# Reading a minibinder's interface with a CarD family regulator

The target is a CarD family transcriptional regulator from Eubacteriales.

Target sequence: MFHIGDQIVHPLHGAGVIEDIVERTIDGTPAQYYALRPAFGDTQLFIPVDSCEKLGIRPVCSRAQAEAFLHKLDDVARSEDKGWNQRYRENMLHIRSGDLLEVAQVVKNLAERDRERGLSTGEKKMLASAKQILASELAFSLGISPEEAGNLIRQRLCI

Starting binder sequence: GVKEVYEILEEGAKTDLLVLNLLQAMKEFDIEPEDPGYSDQEIKYFLKFYGELLLVSEEMIQRLIDAV

Computed backbone of the complex, before any changes:
Amino acid sequence: MFHIGDQIVHPLHGAGVIEDIVERTIDGTPAQYYALRPAFGDTQLFIPVDSCEKLGIRPVCSRAQAEAFLHKLDDVARSEDKGWNQRYRENMLHIRSGDLLEVAQVVKNLAERDRERGLSTGEKKMLASAKQILASELAFSLGISPEEAGNLIRQRLCI
Amino acid sequence: GVKEVYEILEEGAKTDLLVLNLLQAMKEFDIEPEDPGYSDQEIKYFLKFYGELLLVSEEMIQRLIDAV
């Protein structure tokens, strides 16, 4: 159970702050939602209160966990090249996992591909999304700006 | 096309916050009705991936995919 003001992580939108708990009735059935304000963007995301475990919603990691994650970024290597559909699907699955190192793998793969070959529009947006997921959580956990978090990620991944 | 996808999403979002989440995701990824900048395959993968993760019903997801 989360509360208004809690800092949580959504696998697709990254870290944000719970601003409200709202109720809506759909076909006569009431349901409660957290209204999450992501660190990036201007719009709220609505998360069913009863689905948080299923969705992998969790608190932002501790400072110690964020620092350990940053050290592990040194070991992230680019993955083997594959066809567009397979790469896109695998990157989506990495993002869905909510695991910071799997999301970092997406950032590494796409950033290096962009440098060498360029990215499709969808791949560019996926890269931006993966960066925002990482940067938003690190910003909360380390008490730094999203820009500073992004710079740390870029440095550690050598991109 | 994408214009029809937006029409379905906008109508559903009036009563379903999960559909509203998917509509907002479409906007955040700049999938625009007149010039989406994406292939049809990219849009279909997007709708399936985000729709499932945002807990939009399978029926609604398939309707959106069929509209692409």

All structures and binding effects here are computed predictions, not measurements.

## Helix 3 and the loops around helix 2

Binder E42, in helix 3, rests against target W84 and hydrogen-bonds to target S120 and the G122 backbone. With E42Y, would the binder be predicted to hold on more firmly?

No, it is predicted to hold about as firmly as before, so the starting design remains the current lead. Tyrosine lies against target W84, Y88 and G122, but both hydrogen bonds go, as does one from binder G37 to target T121. The ring's packing plausibly offsets those losses.

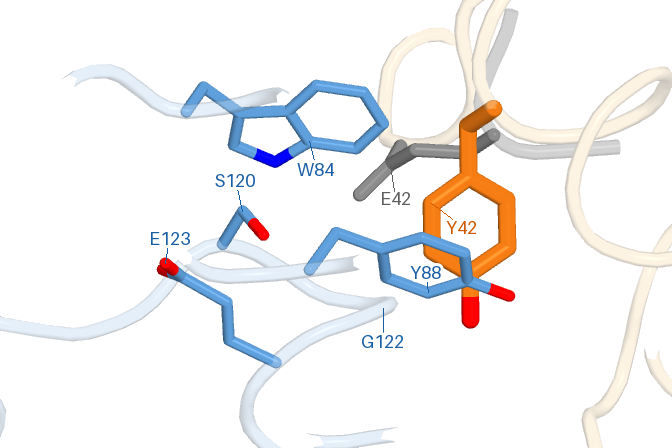
E42Y, with the old side chain gray, the new one orange, and target W84, Y88, S120 and G122 blue. The close-ups each come from a single predicted structure, whose polar contacts are dashed; some don't hold up in repeat predictions, and the text doesn't count them.

Binder D16, in the loop before helix 2, only grazes target I26. What is the predicted verdict on D16V?

Unfavorable: weaker modelled binding. Valine finds no lasting partner, and binder L17, L20 and N21 lose packing at target R24 or F46, although helix 3 gains some. Aspartate often caps the start of a helix, so it may help position helix 2.

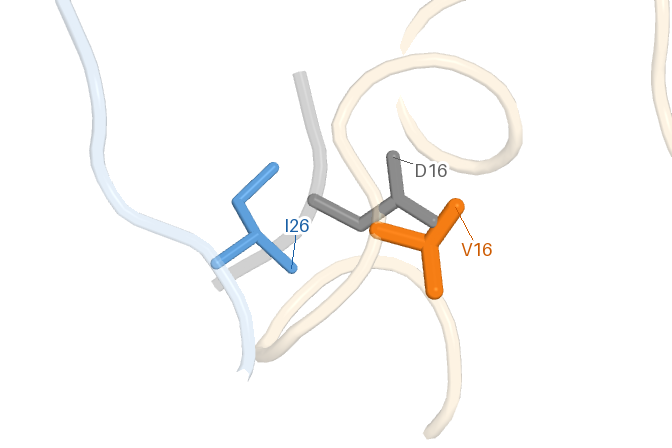
D16V beside target I26.

E42W puts a still larger ring in place of the glutamate touching target W84, S120 and G122. Would one expect this mutant to bind less well than the current lead?

No, comparable binding is predicted. Like tyrosine, tryptophan meets target W84, Y88 and G122 while giving up the glutamate's hydrogen bonds. Aromatic surface again seems an even trade, and E42 stays.

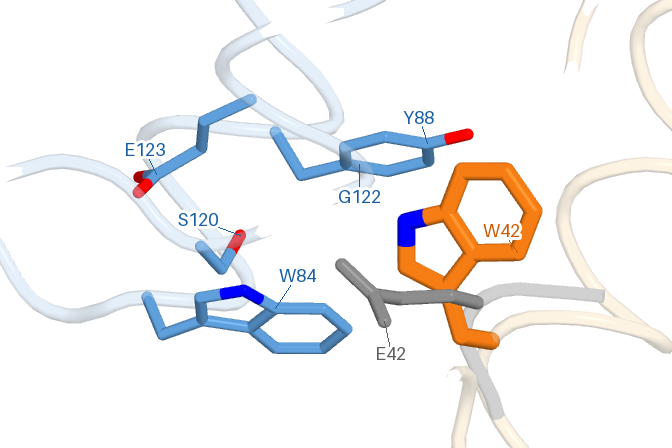
E42W among target W84, Y88, S120 and G122.

Binder F29, at the end of helix 2, leans on target K125. Would F29N give a firmer predicted hold?

Yes, the modelled hold is firmer, and this mutant becomes the current lead. Asparagine only brushes target K125, while binder L54 gains contact with target L12 and binder L55 loses target K54. These contacts do not clearly explain the gain; a small polar residue may simply suit this helix end better.

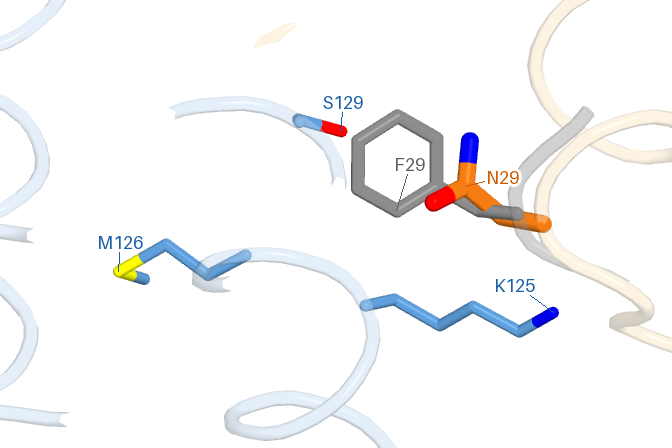
F29N near target K125, M126 and S129.

## Along helices 2 and 3

Binder E28 hydrogen-bonds to target T43, binder N29 skims target K125, and the backbone of binder loop residue G37 bonds to target T121. What is the computed verdict on E28K, N29T and G37Y together?

Strongly unfavorable: much weaker predicted binding. The binder cannot be placed reliably, so its new contacts are unknown. Reversing a charge or replacing a flexible glycine could be responsible, but the effects cannot be separated.

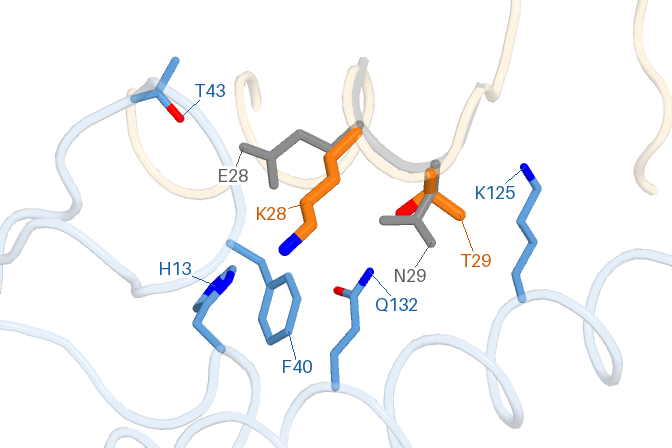
E28K and N29T with target H13, F40, T43, K125 and Q132.

Binder L17 touches target R24, Y33 and F46. Binder N21 sits against target L45 and F46, bonding to the latter's backbone, and binder F49 covers target L12, M92 and R96. Should one expect L17W, N21V and F49W together to weaken binding?

Yes, far weaker binding is predicted, and no trustworthy bound arrangement emerges. Valine's side chain cannot hydrogen-bond, and two tryptophans may crowd the interface, though no single change can be blamed.

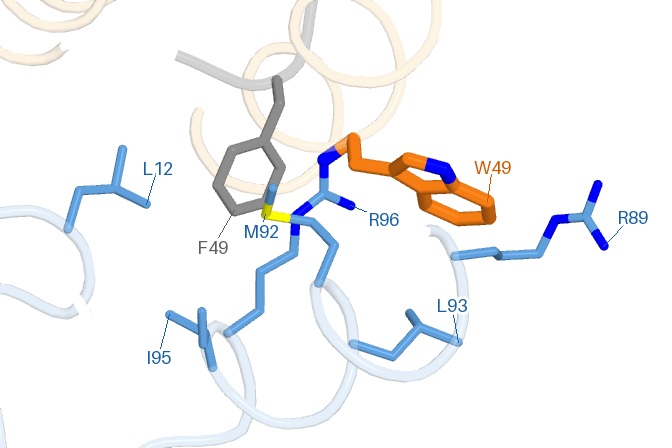
F49W with target L12, R89, M92 and R96.

Binder E52, in helix 3, forms a salt bridge with target R96. Would E52P tighten the predicted grip?

No, the predicted grip is looser. Proline keeps no stable contact with the target. It removes the charge pair and lacks the backbone NH used in helical hydrogen bonds, and either could account for the loss.

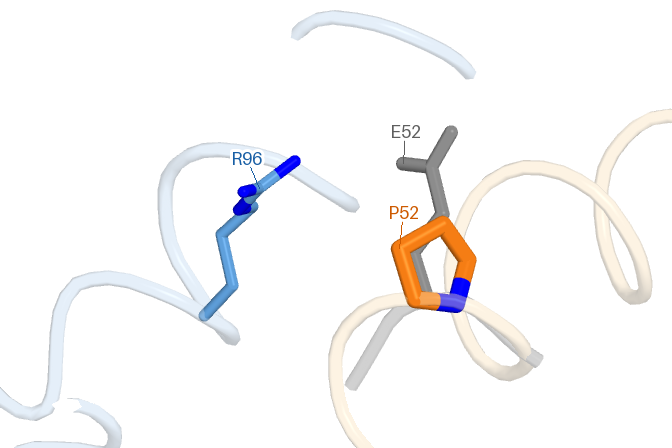
E52P opposite target R96.

Binder N29 lies at the edge of target K125. Binder Y45 meets target W84 and Y88 and hydrogen-bonds to N85, while binder F49 spans target L12, M92 and R96. How do the predictions judge N29M, Y45L and F49I together?

Very unfavorably, with much weaker computed binding. Methionine settles against target K125, but leucine keeps only target Y88 and isoleucine only target M92. Binder E42 also loses its bond to target S120, and binder E52 its bridge to target R96. The smaller side chains may seat helix 3 poorly, although N29M could contribute.

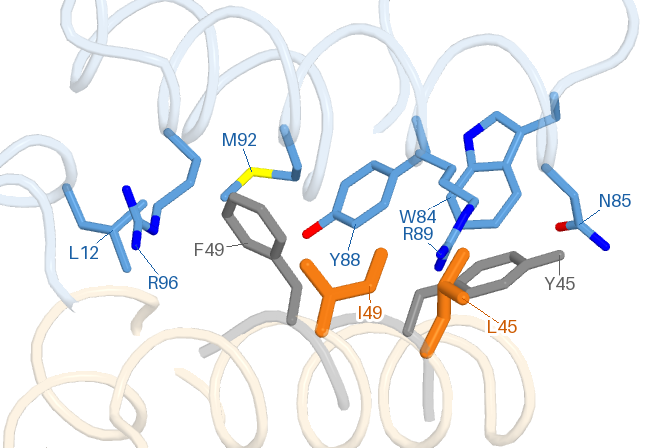
Y45L and F49I facing target L12, W84, N85, Y88, M92 and R96.

Binder N21 bonds to the target F46 backbone, binder G37 bonds to target T121, and binder loop residue L55 touches target P48 and L55. Would one anticipate poorer predicted binding from N21E, G37Y and L55G together?

Yes, far poorer binding is predicted, with no dependable placement on the target. Glutamate lacks asparagine's hydrogen-bond donor, which might matter against a backbone. Both mutants containing G37Y fare badly, but neither isolates it.

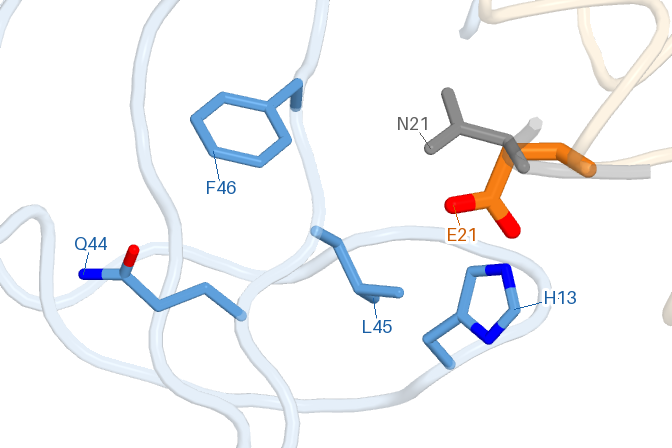
N21E beside target H13, Q44, L45 and F46.

## Around target L12 and R96

Binder L54, at the end of helix 3, touches target L12. With L54Y, would the modelled binder hold on more firmly?

Yes, much more firmly in the prediction, and L54Y joins F29N in the current lead. Tyrosine keeps target L12, reaches target H10, H13 and L45, and hydrogen-bonds to H13. The longer side chain probably fills space that leucine leaves open, with a polar tip suited to histidine.

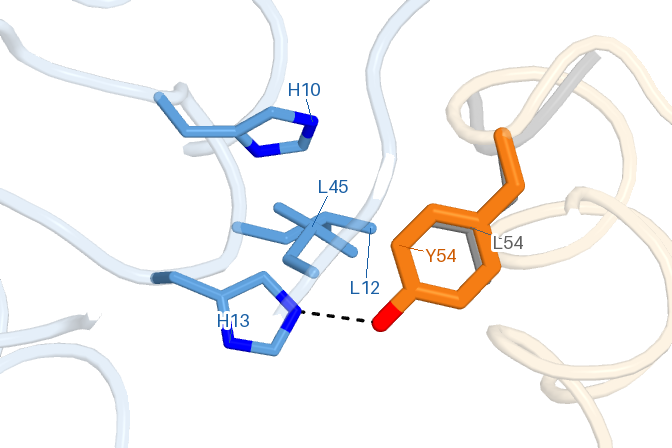
L54Y among target H10, L12, H13 and L45.

Binder Q24, in helix 2, hardly reaches target T43 and Q44. Binder F49 contacts target L12, M92, I95 and R96, and binder L53 contacts target L12 and R96. What is the predicted verdict on Q24N, F49D and L53M together?

Favorable: stronger predicted binding, and all three enter the current lead. Asparagine rests on target T43, aspartate keeps target M92 and forms a salt bridge with R96, and methionine adds target P11. Another acid beside that arginine is a plausible benefit, but the credit belongs to the set.

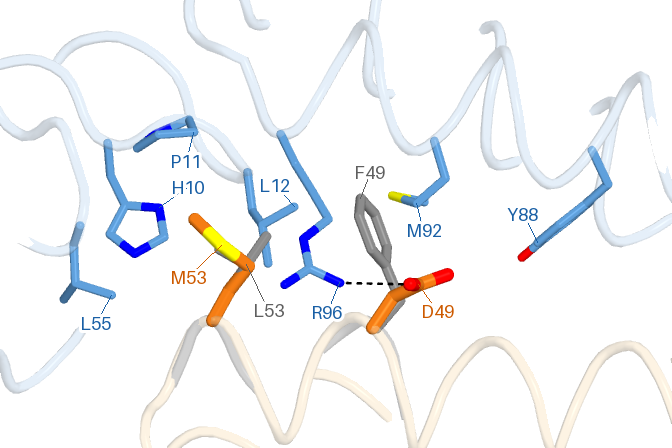
L53M and F49D with target P11, L12, M92 and R96.

## The target's strands and the W84 patch

Binder L17 lies across target R24, Y33 and F46. Should the shorter side chain of L17V be expected to weaken binding?

No, similar binding is expected, and the current lead keeps leucine. Valine retains target Y33 and F46 but not R24, and binder L20 slips off target F46. New contacts from binder D16 and L18 to target I26 may compensate.

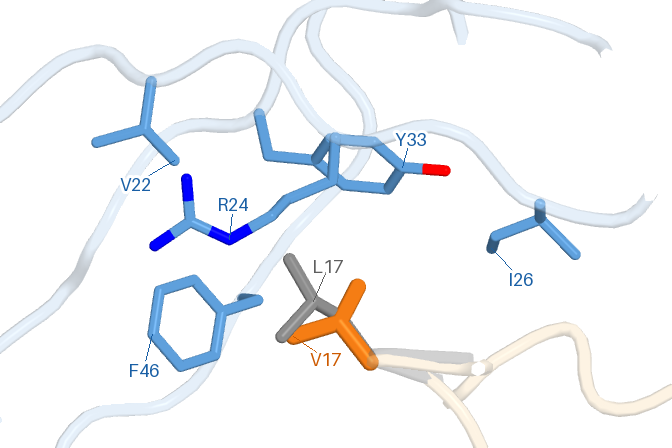
L17V near target R24, I26, Y33 and F46.

Binder L18 touches target Y33 and P48, binder N21 engages target L45 and F46, and binder E42 engages target W84, S120 and G122. Would L18W, N21W and E42T together strengthen the computed hold?

No, the computed hold is far weaker. Binder W18 keeps only target Y33, and binder W21 only target L45, while binder L17 and L20 also leave target F46. Threonine meets target W84 and Y88 and bonds to N85 instead of S120 and G122. Added bulk may displace helix 2, but the shortened residue 42 could matter too.

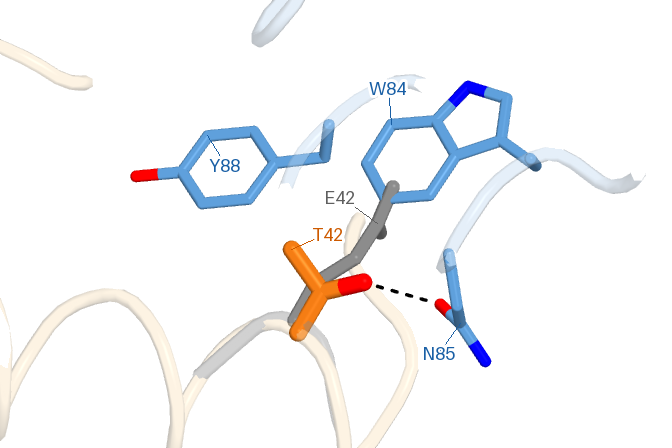
E42T with target W84, N85 and Y88, the old binder overlaid on the new pose.

Binder E4, in helix 1, has no regular target partner. In the loops, binder Y38 lies on target T121, G122 and K125, and binder L55 on target P48, K54 and L55. What is the modelled verdict on E4R, Y38W and L55G together?

Indifferent: no real shift in predicted binding, so none is kept. Arginine stays unengaged, tryptophan preserves the tyrosine's contacts, and glycine scarcely meets target L55. Binder M53 and Y54 gain contacts with target H10, though Y54 loses target L12. The binder's L55 side chain appears dispensable, at least in this combination.

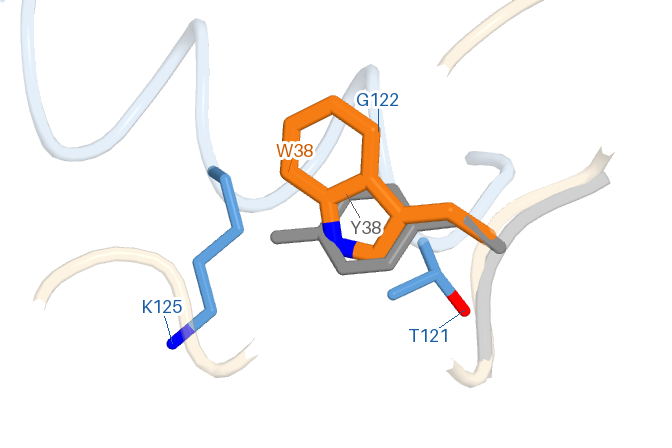
Y38W against target T121, G122 and K125.

Binder E42 still touches target W84 and bonds to target S120 and G122. Would one anticipate weaker predicted binding with E42I?

Yes, the predicted binding is much weaker. Isoleucine contacts target W84 and Y88, but both hydrogen bonds vanish, and binder G37, Y38 and Q41 lose contacts too. Unlike the aromatic rings, it does not reach target G122, so it may be too short to repay the lost bonds. The rings were tested in the starting design, however, which limits the comparison.

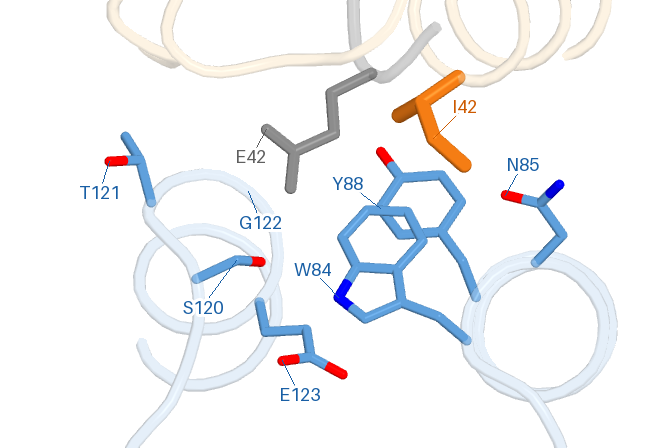
E42I among target W84, Y88, S120, T121 and G122.

Binder Y45 nestles against target W84, Y88 and R89 and hydrogen-bonds to target N85. Would Y45H make the predicted hold firmer?

No, it is predicted to be about as firm, and Y45 stays. Histidine loses target R89 but keeps the other partners and adds a bond from its backbone to target Y88. Binder Q41 and D49 gain bonds to target N85 and Y88, respectively. A smaller polar ring apparently does much the same job.

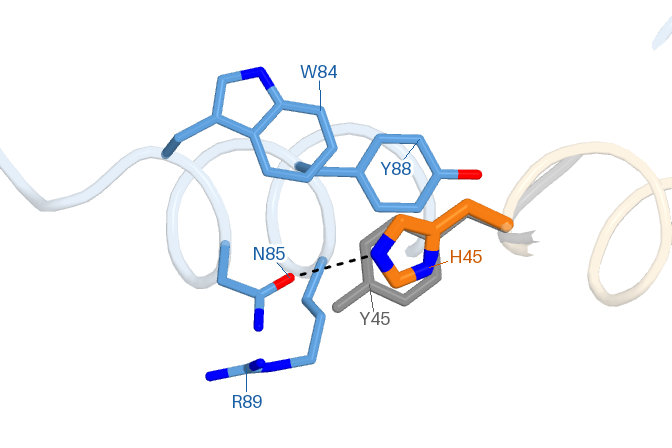
Y45H beside target W84, N85, Y88 and R89.

## The whole interface

The best design of the series carries Q24N, F29N, F49D, L53M and L54Y. It has a confidently modelled interface and is predicted to bind far better than the start.

Final binder sequence: GVKEVYEILEEGAKTDLLVLNLLNAMKENDIEPEDPGYSDQEIKYFLKDYGEMYLVSEEMIQRLIDAV

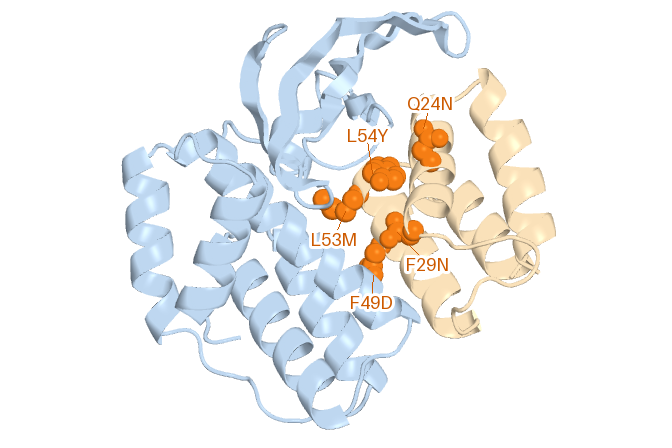
The final complex, with the target pale blue, the binder pale orange and side chains that differ from the start as orange spheres.

On binder helix 2, the predictions favor modest hydrophobic side chains at 17, 18 and 20 against target Y33 and F46, with asparagine at 21 bonding to the F46 backbone. Asparagine is preferred to phenylalanine at binder position 29.

On helix 3, the clearest preference is tyrosine at 54, reaching target H13. Binder position 45 suits a ring that can hydrogen-bond to target N85, and 42 suits glutamate, with large aromatics tolerated in the starting design. Acids at binder 49 and 52 pair with target R96, although D49 is supported only alongside N24 and M53.

The predictions disfavor valine at binder position 16, isoleucine at 42 and proline at 52. With less certainty about which change is responsible, they also disfavor combinations that replace binder N21 or G37, load helix 2 with tryptophans, or put aliphatic side chains at both 45 and 49.